Side chains at the interface of a minibinder and a helix-two turn-helix protein

The starting design is a helical minibinder of 90 residues. It lays its first two helices against an integration host factor-like helix-two turn-helix domain-containing protein from Actinomycetota.

Target sequence, possibly one domain of the full protein: MPLPTMTPEQQAQALAKAQQARAARSALTKELKEGSLTLRQVLDKADSDDVVRKTKVLALVKALPGIGAVRAARALEAAGIPENRRVGGLGERQRASLLAELTD

Starting design: SADEKLLKLVKDLYKLQKKDSKQWVKQKKKDGEEKPSDDDAKEVLRIFKHTSDVWIKDMKGAYSKKIVKKAEKMFKKSQKENALILYNGQ

Backbone model:
């Protein structure tokens, strides 16, 4: 008799990956808040880091030192970035515009 | 029988999903939070549902309709119970 093609162990592996991704996102925002990483450095990781690619842009901007929720939302709006956009979905013009909004 | 062996596996997965939900809540409380974020809860429930949906798809055509219905009922119960655990921090 055929057994299901997905095992409880595969479910456990998916849960562990989700936990690791959550922990990695928390580490990114902590480093942004502490100033040990810049937003540019985090965005540069998108091509090589699936956790970065899947992180919401708003969450990264809100983590920056001195950036509150209002300023973060304004920066995304000015760059033409929807508030639910993930890093992997940023176009080059949106990325450049966002960085310009936040460095000056 | 094959049906009985499958139902045991379904019950074991149901118990594991509940255990995993409680572990997520317990870990968040150890981290100083009241409960998982809504996004975390949705992801955990999505993983459970995906596993359950694959099992149901594989069972259809290989096991009796009666056993498939029992499994579907148990997986629906799992979703409801684990949503309460994860969203309420229980």
């Amino acid at each position: 008799m055929p057994l299901p093609t997905m095992t409880p162990e595969q479910q456990a592996q998916a849960l562990a990956k989700a936990q690791q991704a959550r922990a990695a996102r928390s580490a990114l925002t902590k480093e942004l808040k502490e100033g040990s990483l810049t937003l540019r450095q985090v965005l540069d990781k998108a091509d090589s880091d699936d956790v970065v690619r899947k992180t919401k842009v708003l969450a990264l901007v809100k983590a920056l030192p001195g950036i509150g929720a209002v300023r973060a939302a304004r920066a995304l709006e000015a760059a033409g970035i929807p508030e639910n956009r993930r890093v992997g979905g940023l176009g080059e013009r949106q990325r450049a515009s966002l960085l310009a909004e936040l460095t000056d | 029988s094959a049906d009985e062996k499958l139902l045991k596996l379904v019950k074991d997965l149901y118990k594991l999903q509940k255990k995993d939900s409680k572990q997520w809540v317990k870990q968040k409380k150890k981290d100083g939070e009241e409960k998982p974020s809504d996004d975390d809860a949705k992801e955990v429930l999505r993983i459970f549902k995906h596993t359950s949906d694959v099992w149901i798809k594989d069972m259809k055509g290989a096991y009796s309709k009666k056993i498939v219905k029992k499994a579907e009922k148990m997986f629906k119960k799992s979703q409801k119970e684990n949503a309460l655990i994860l969203y309420n921090g229980q």

All structures and effects described here come from computational prediction and assessment of the interface, not from measurement.

The target begins with an extended segment that runs along binder helix 2 and the loop after it. Here binder H50, T51 and V54 gather around target M6, while binder W55, D58 and Y63 form hydrogen bonds to the target backbone. A target helix follows, with its L15 against binder D20, V44, I47 and F48, and its R22 against binder W24, K28 and D40. Below, target residues are always labelled as such, and all others belong to the binder. Each design is made from the best one so far, called the working design, and compared with it.

1. The first design combines D31W, T51A and W55Y. D31 only grazes target R22, T51 touches target M6 and hydrogen-bonds to target Q11, and W55 rests on target P4 and P8 while bonding to the backbone of target M6. The combination is predicted to be deleterious. The model cannot place this binder reliably, so lost packing and hydrogen bonding along helix 2 is only a possible cause.

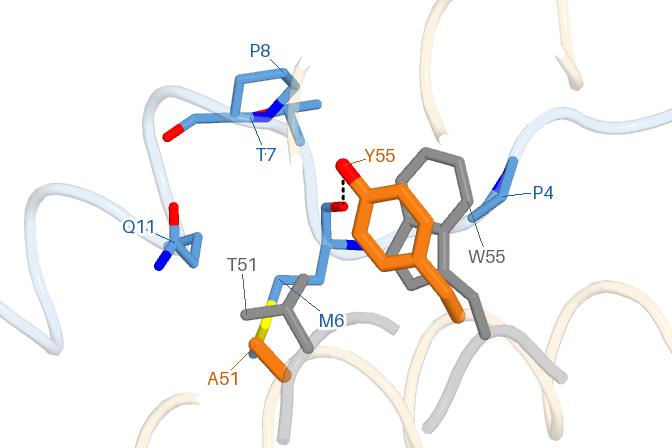
W55Y and T51A near target P4, M6, P8 and Q11, with old side chains in gray, new ones in orange and target residues in blue. Each close-up shows one of several predicted models, with close polar atoms joined by dashes; the discussion ignores those that don't recur across predictions.

2. W24F shrinks the aromatic side chain that lies across target A18, Q19 and R22. In the starting design, this substitution is expected to hurt. Phenylalanine offers less surface than tryptophan, but there is no dependable structure to show whether that matters here.

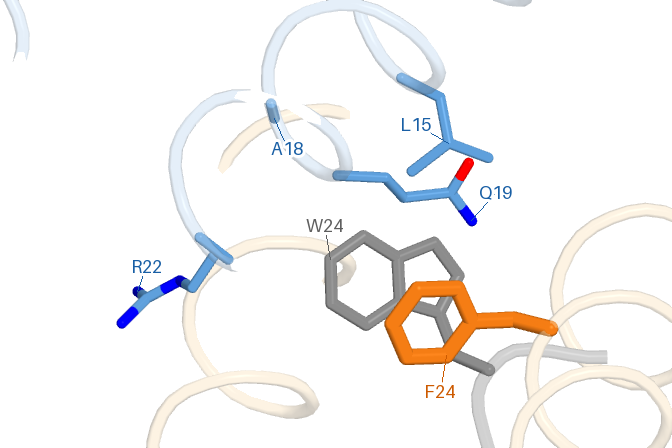
W24F beside target L15, A18, Q19 and R22.

3. L6F, D40K and V54R replace residues that touch target P4, R22 and M6, respectively. Together they are computed to be unfavorable, and the binder's placement is uncertain. A lysine facing an arginine could be repelled, and a charged group may suit a methionine neighbor poorly, though neither effect is tested alone.

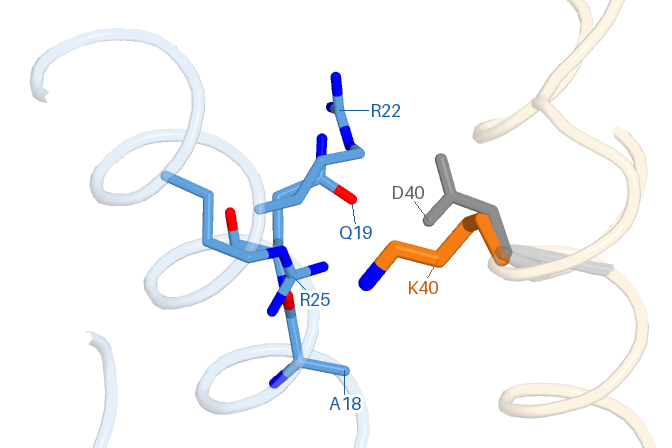
D40K, with the variant laid onto the earlier design's pose, near target A18, Q19, R22 and R25.

4. F48Y adds a hydroxyl to a ring that sits against target Q11 and L15. The change is predicted to be deleterious. No trustworthy pose emerges, so the cost of burying a polar group beside a leucine remains a conjecture.

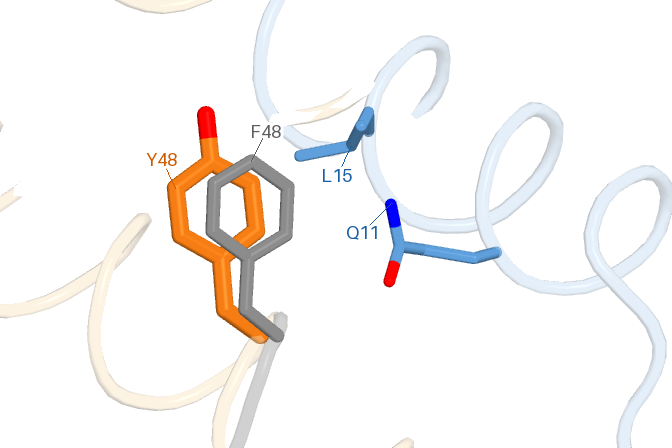
F48Y next to target Q11 and L15.

5. L9 in helix 1 makes only glancing contact with target L3, and L9I moves its branch point next to the backbone. This is expected to hurt, leaving the start as the working design. The complex is too uncertain for contacts to explain the result.

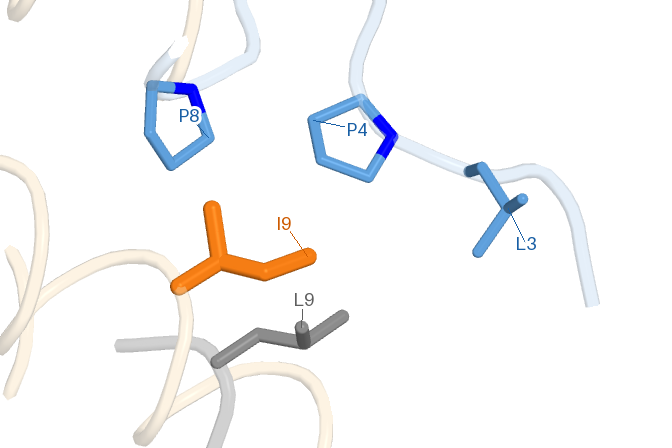
L9I with target L3, P4 and P8.

6. K28A shortens a helix 1 lysine that lies against target R22, positive charge beside positive charge. The substitution is computed to be strongly favorable and enters the working design. A28 still touches target R22, E33 gains a salt bridge to that arginine, and Q27 now meets target Q19. Removing the lysine probably relieves both repulsion and crowding, letting the arginine pair with the binder's acidic groups.

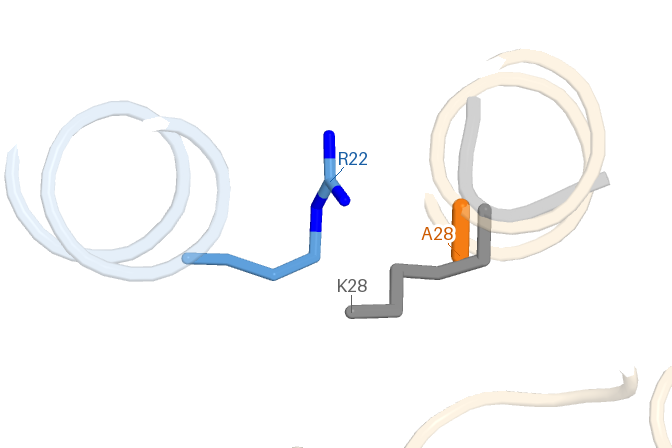
K28A beside target R22, with the old binder laid onto the new pose.

7. Q23E, W24F and D40E come together. In the working design, Q23 has no consistent partner, W24 covers target A18, Q19 and R22, and D40 forms a salt bridge with target R25. The set is predicted to be beneficial, and all three substitutions are carried forward. F24 keeps the tryptophan's partners, E40 holds the salt bridge while also lying against target R22, and E33 gains a salt bridge to target R25 and a hydrogen bond to target S26. A better fit between acids and arginines may be responsible, but no single substitution can be credited. Since W24F alone is unfavorable in design 2, either its effect depends on its surroundings or its companions outweigh it.

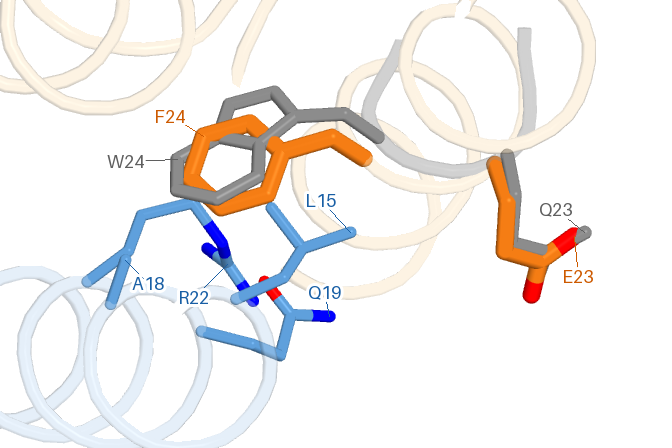
W24F and Q23E near target L15, A18, Q19 and R22.

8. A28I puts a larger, branched side chain where alanine touches target R22. It is expected to hurt, so alanine stays. I28 still meets the arginine, but F24 loses contact with target A18. Isoleucine carries no charge, which suggests that bulk at position 28 is enough to disturb the neighboring packing.

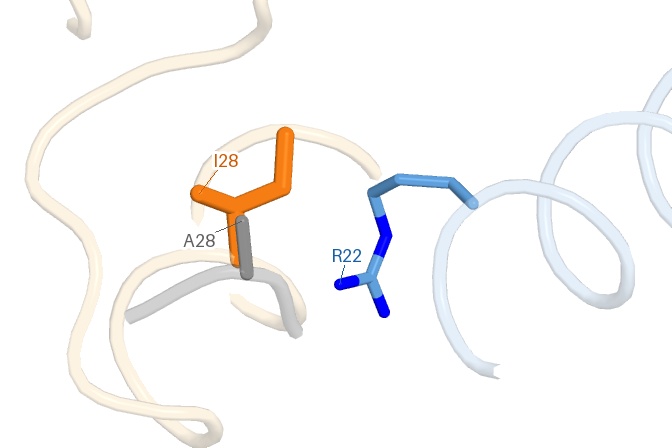
A28I next to target R22.

9. This design carries Q17N, Q27S and V54I. Beforehand, Q17 hydrogen-bonds to target Q11, Q27 leans on target Q19, and V54 contacts target M6. The predicted effect is neutral, and the working design is unchanged. N17 and I54 preserve their predecessors' contacts, whereas S27 only brushes target Q19 and R22, and T51 loses its packing against target Q11. The lost contacts appear to be minor, or else offset within the set.

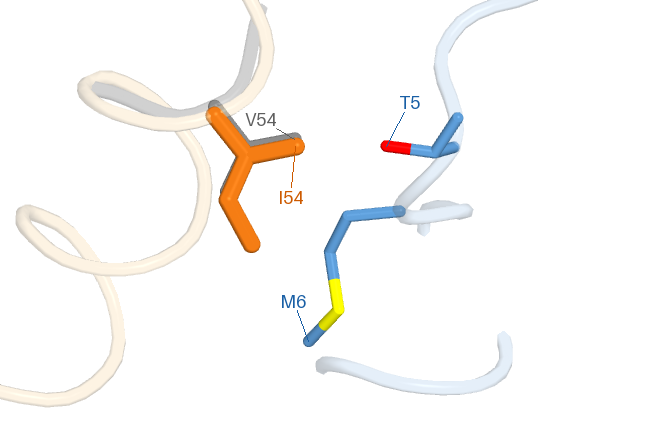
V54I beside target T5 and M6.

10. L16I, D31E and E33N alter helix 1 and the loop after it. L16 lies at the fringe of target P8 and Q11, D31 pairs with target R22, and E33 has a salt bridge to target R25 and a hydrogen bond to target S26. The design is computed to be unfavorable. I16 stays peripheral, and E31 keeps its salt bridge while reaching target A23 and S26. N33 retains the hydrogen bond but cannot form the salt bridge. Elsewhere F24 and E40 gain contacts, and Q27 leaves target Q19. The missing charge at position 33 is a plausible cause, and the added contacts evidently do not make up for what is lost.

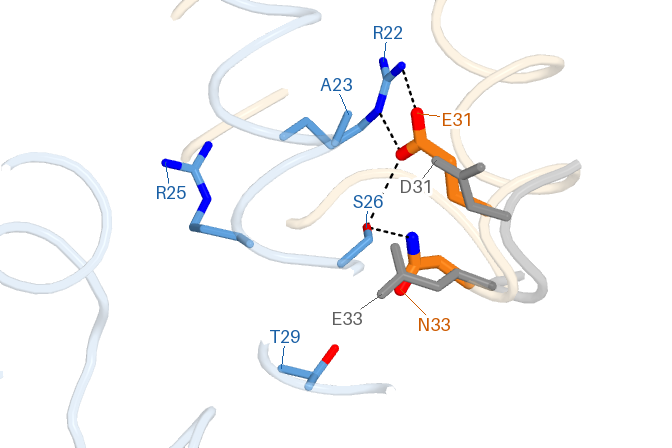
D31E and E33N among target R22, A23, R25, S26 and T29.

11. D39L, E40L and D58P replace three acids in helix 2. D39 forms salt bridges with target K56 and R86, E40 forms one with target R25, and D58 lies against target P4 and T5, hydrogen-bonding to the threonine's backbone and side chain. This design is predicted to be strongly deleterious, and its binding geometry is unresolved. Leucine cannot pair with a charge, while proline lacks aspartate's hydrogen-bonding side chain and tends to break helices. Any of these could contribute.

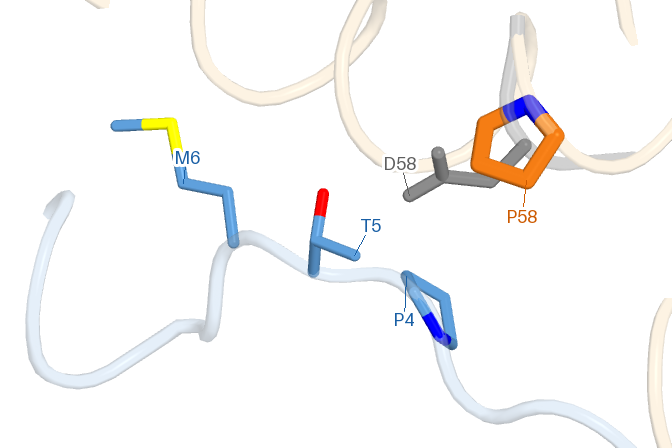
D58P, with the variant laid onto the earlier design's pose, near target P4, T5 and M6.

12. A62L enlarges a loop residue that rests against target P2. It is expected to make little difference and is not kept. L62 only skims the proline, and A2 loses contact with target M1. This edge of the interface seems to offer no pocket for a larger side chain.

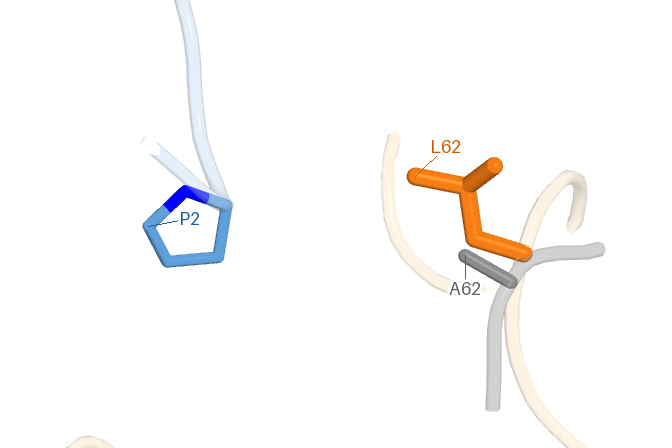
A62L beside target P2.

13. F24Y, A28Q and I47V all face the target helix, where F24 spans target A18, Q19 and R22, A28 touches target R22, and I47 touches target A14. The result is computed to be strongly unfavorable. Y24 no longer contacts target A18, although Q28 adds a hydrogen bond to target R22 and V47 meets target A14 and L15. As in design 8, a larger residue at position 28 accompanies the loss of target A18 from the ring's contacts. Crowding is again a reasonable suspect, though the new hydroxyl or the valine may share the blame.

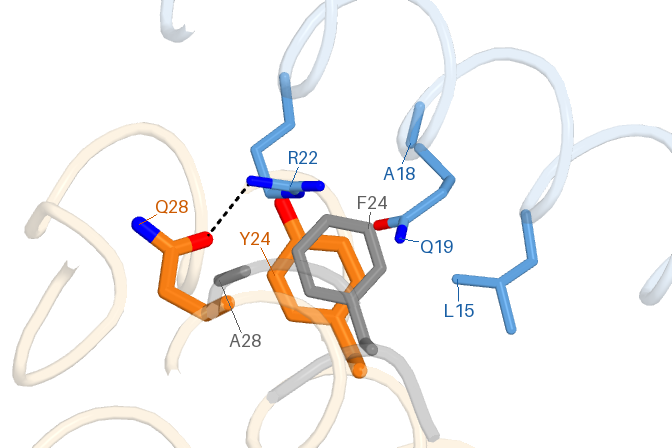
F24Y and A28Q with target L15, A18, Q19 and R22.

14. W55F replaces the indole that lies on target P4 and P8 and donates a hydrogen bond to the backbone of target M6. The substitution is predicted to be neutral, and tryptophan stays. F55 keeps only target P4. Contacts from A2, H50 and A62 also disappear, while L9 settles against target L3. The target's extended segment may be able to readjust at little cost.

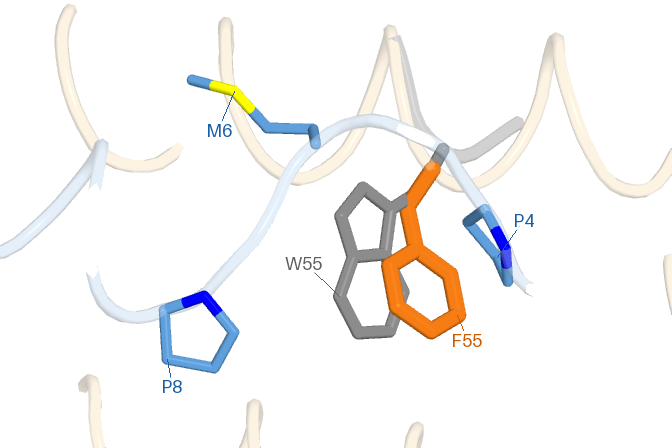
W55F near target P4, M6 and P8.

15. L84K puts a charge on helix 3, at a position with no regular target contact. It is expected neither to help nor to hurt. K84 finds no partner either, which probably explains the indifference.

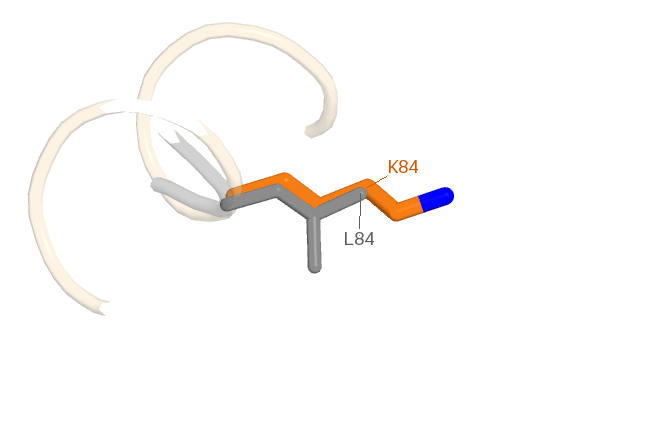
L84K, with no target residue close enough to be drawn.

16. Next come A2F, T51F and Y63M. A2 touches target M1, T51 touches target M6 and hydrogen-bonds to target Q11, and Y63 lies on target M1 while bonding to the backbone of target P2. The combination is computed to be neutral and is not adopted. F2 stays on target M1, and F51 spreads over target M6, T7, P8 and Q11. M63 has no lasting contact, and the hydrogen bonds from positions 51, 55 and 63 are gone. Broader packing may compensate for the lost polar contacts.

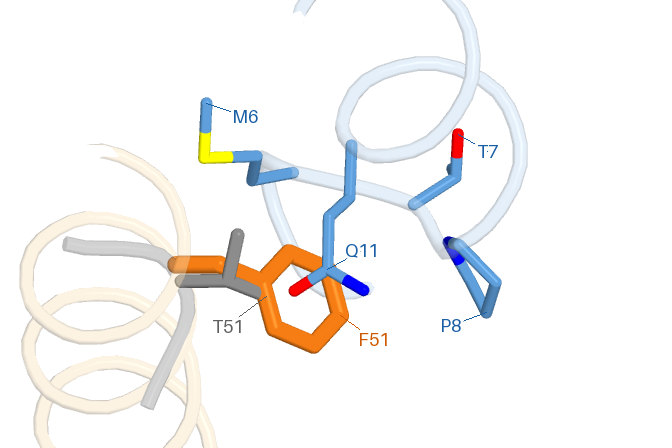
T51F alongside target M6, T7, P8 and Q11.

17. F24M exchanges the ring over target A18, Q19 and R22 for a flexible nonpolar chain. This is expected to hurt greatly. M24 reaches only target Q19, Q27 and A28 lose their packing, and E33 loses its hydrogen bond to target S26. New contacts from D31 and E40 to target R22 do not rescue the design. A flat, rigid ring at position 24 appears to organize this whole patch.

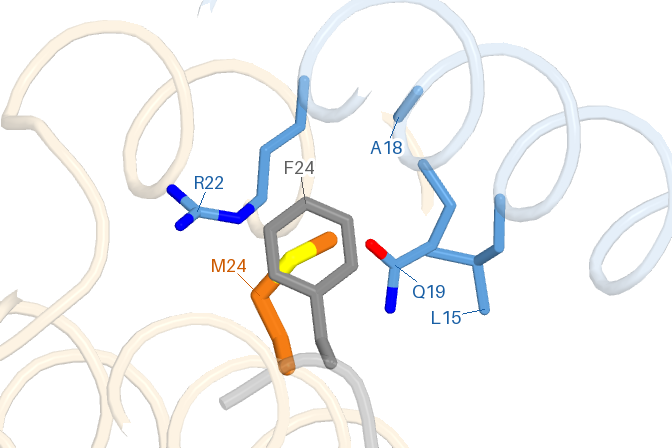
F24M beside target L15, A18, Q19 and R22.

18. D20Q, Q27N and D58E change the lengths of three polar side chains and remove one charge. D20 contacts target L15, Q27 contacts target Q19, and D58 sits against target P4 and T5 with hydrogen bonds to the latter. The predicted outcome is neutral, so the working design stands. All three new residues keep those contacts, and Q20 adds a hydrogen bond to target Q11, while A2, T51 and A62 lose some packing. These sites seem to accept similar polar residues that reach the same partners.

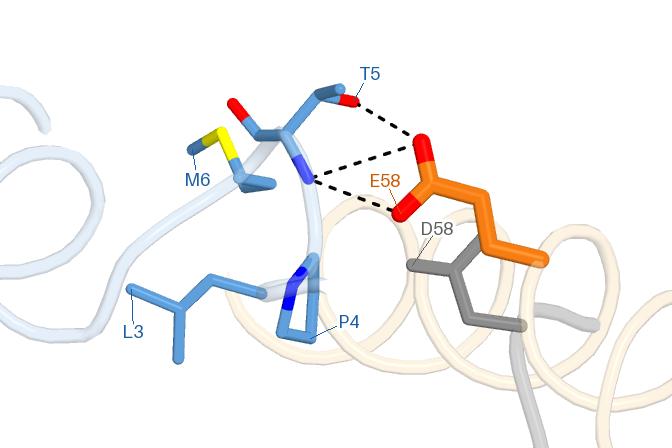
D58E with target L3, P4, T5 and M6.

19. P36A replaces a proline in the loop between helices 1 and 2, just within reach of target R22. The change is computed to have little effect and is not kept. A36 remains at the margin of target R22 and R25, suggesting that the interface depends little on this proline's ring or rigidity.

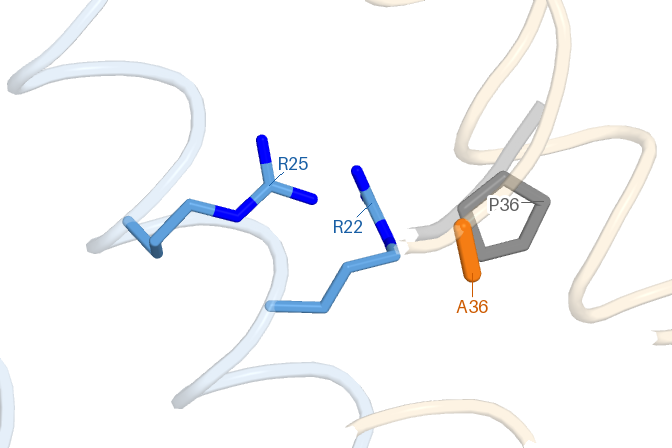
P36A near target R22 and R25.

The best design overall is design 7, which differs from the start by Q23E, W24F, K28A and D40E. It is predicted to be far more favorable than the start, and its interface is modelled with confidence.

Final design: SADEKLLKLVKDLYKLQKKDSKEFVKQAKKDGEEKPSDDEAKEVLRIFKHTSDVWIKDMKGAYSKKIVKKAEKMFKKSQKENALILYNGQ

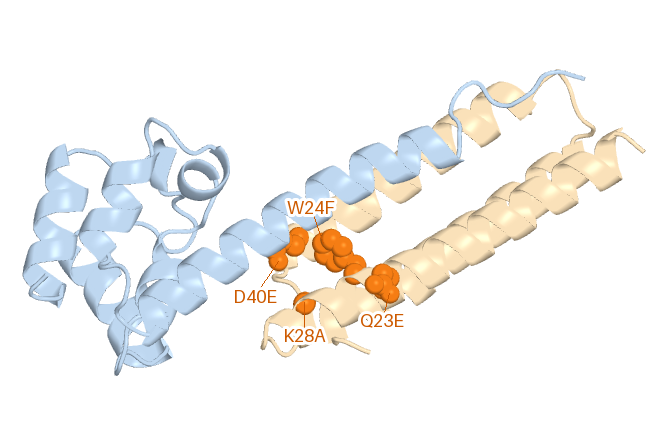
The whole final complex, with the target in pale blue, the binder in pale orange and the side chains that differ from the start as orange spheres.

The predictions favor, above all, a binder that accommodates target R22 and the helix around it. Position 28 does best with a small, uncharged side chain: alanine outperforms lysine and isoleucine, and the design containing glutamine fares poorly. Position 24 calls for an aromatic ring spanning target A18, Q19 and R22. Phenylalanine serves in the final combination, although it is not shown to beat tryptophan on its own, and methionine is much worse.

Around this patch, the predictions favor acids at positions 31, 33, 39 and 40, facing target R22, R25, K56 and R86. Every design that removes or reverses one of these charges is computed to be unfavorable, though each also carries other substitutions. Along helix 2, phenylalanine is preferred to tyrosine at position 48, and either acid at position 58 keeps the hydrogen bonds to target T5. Positions 51, 54, 55, 62 and 63 appear more tolerant, accepting several nonpolar replacements without a predicted gain. The main things to avoid are bulk or positive charge beside target R22, loss of the ring at position 24, and removal of the acids that meet the target's basic residues.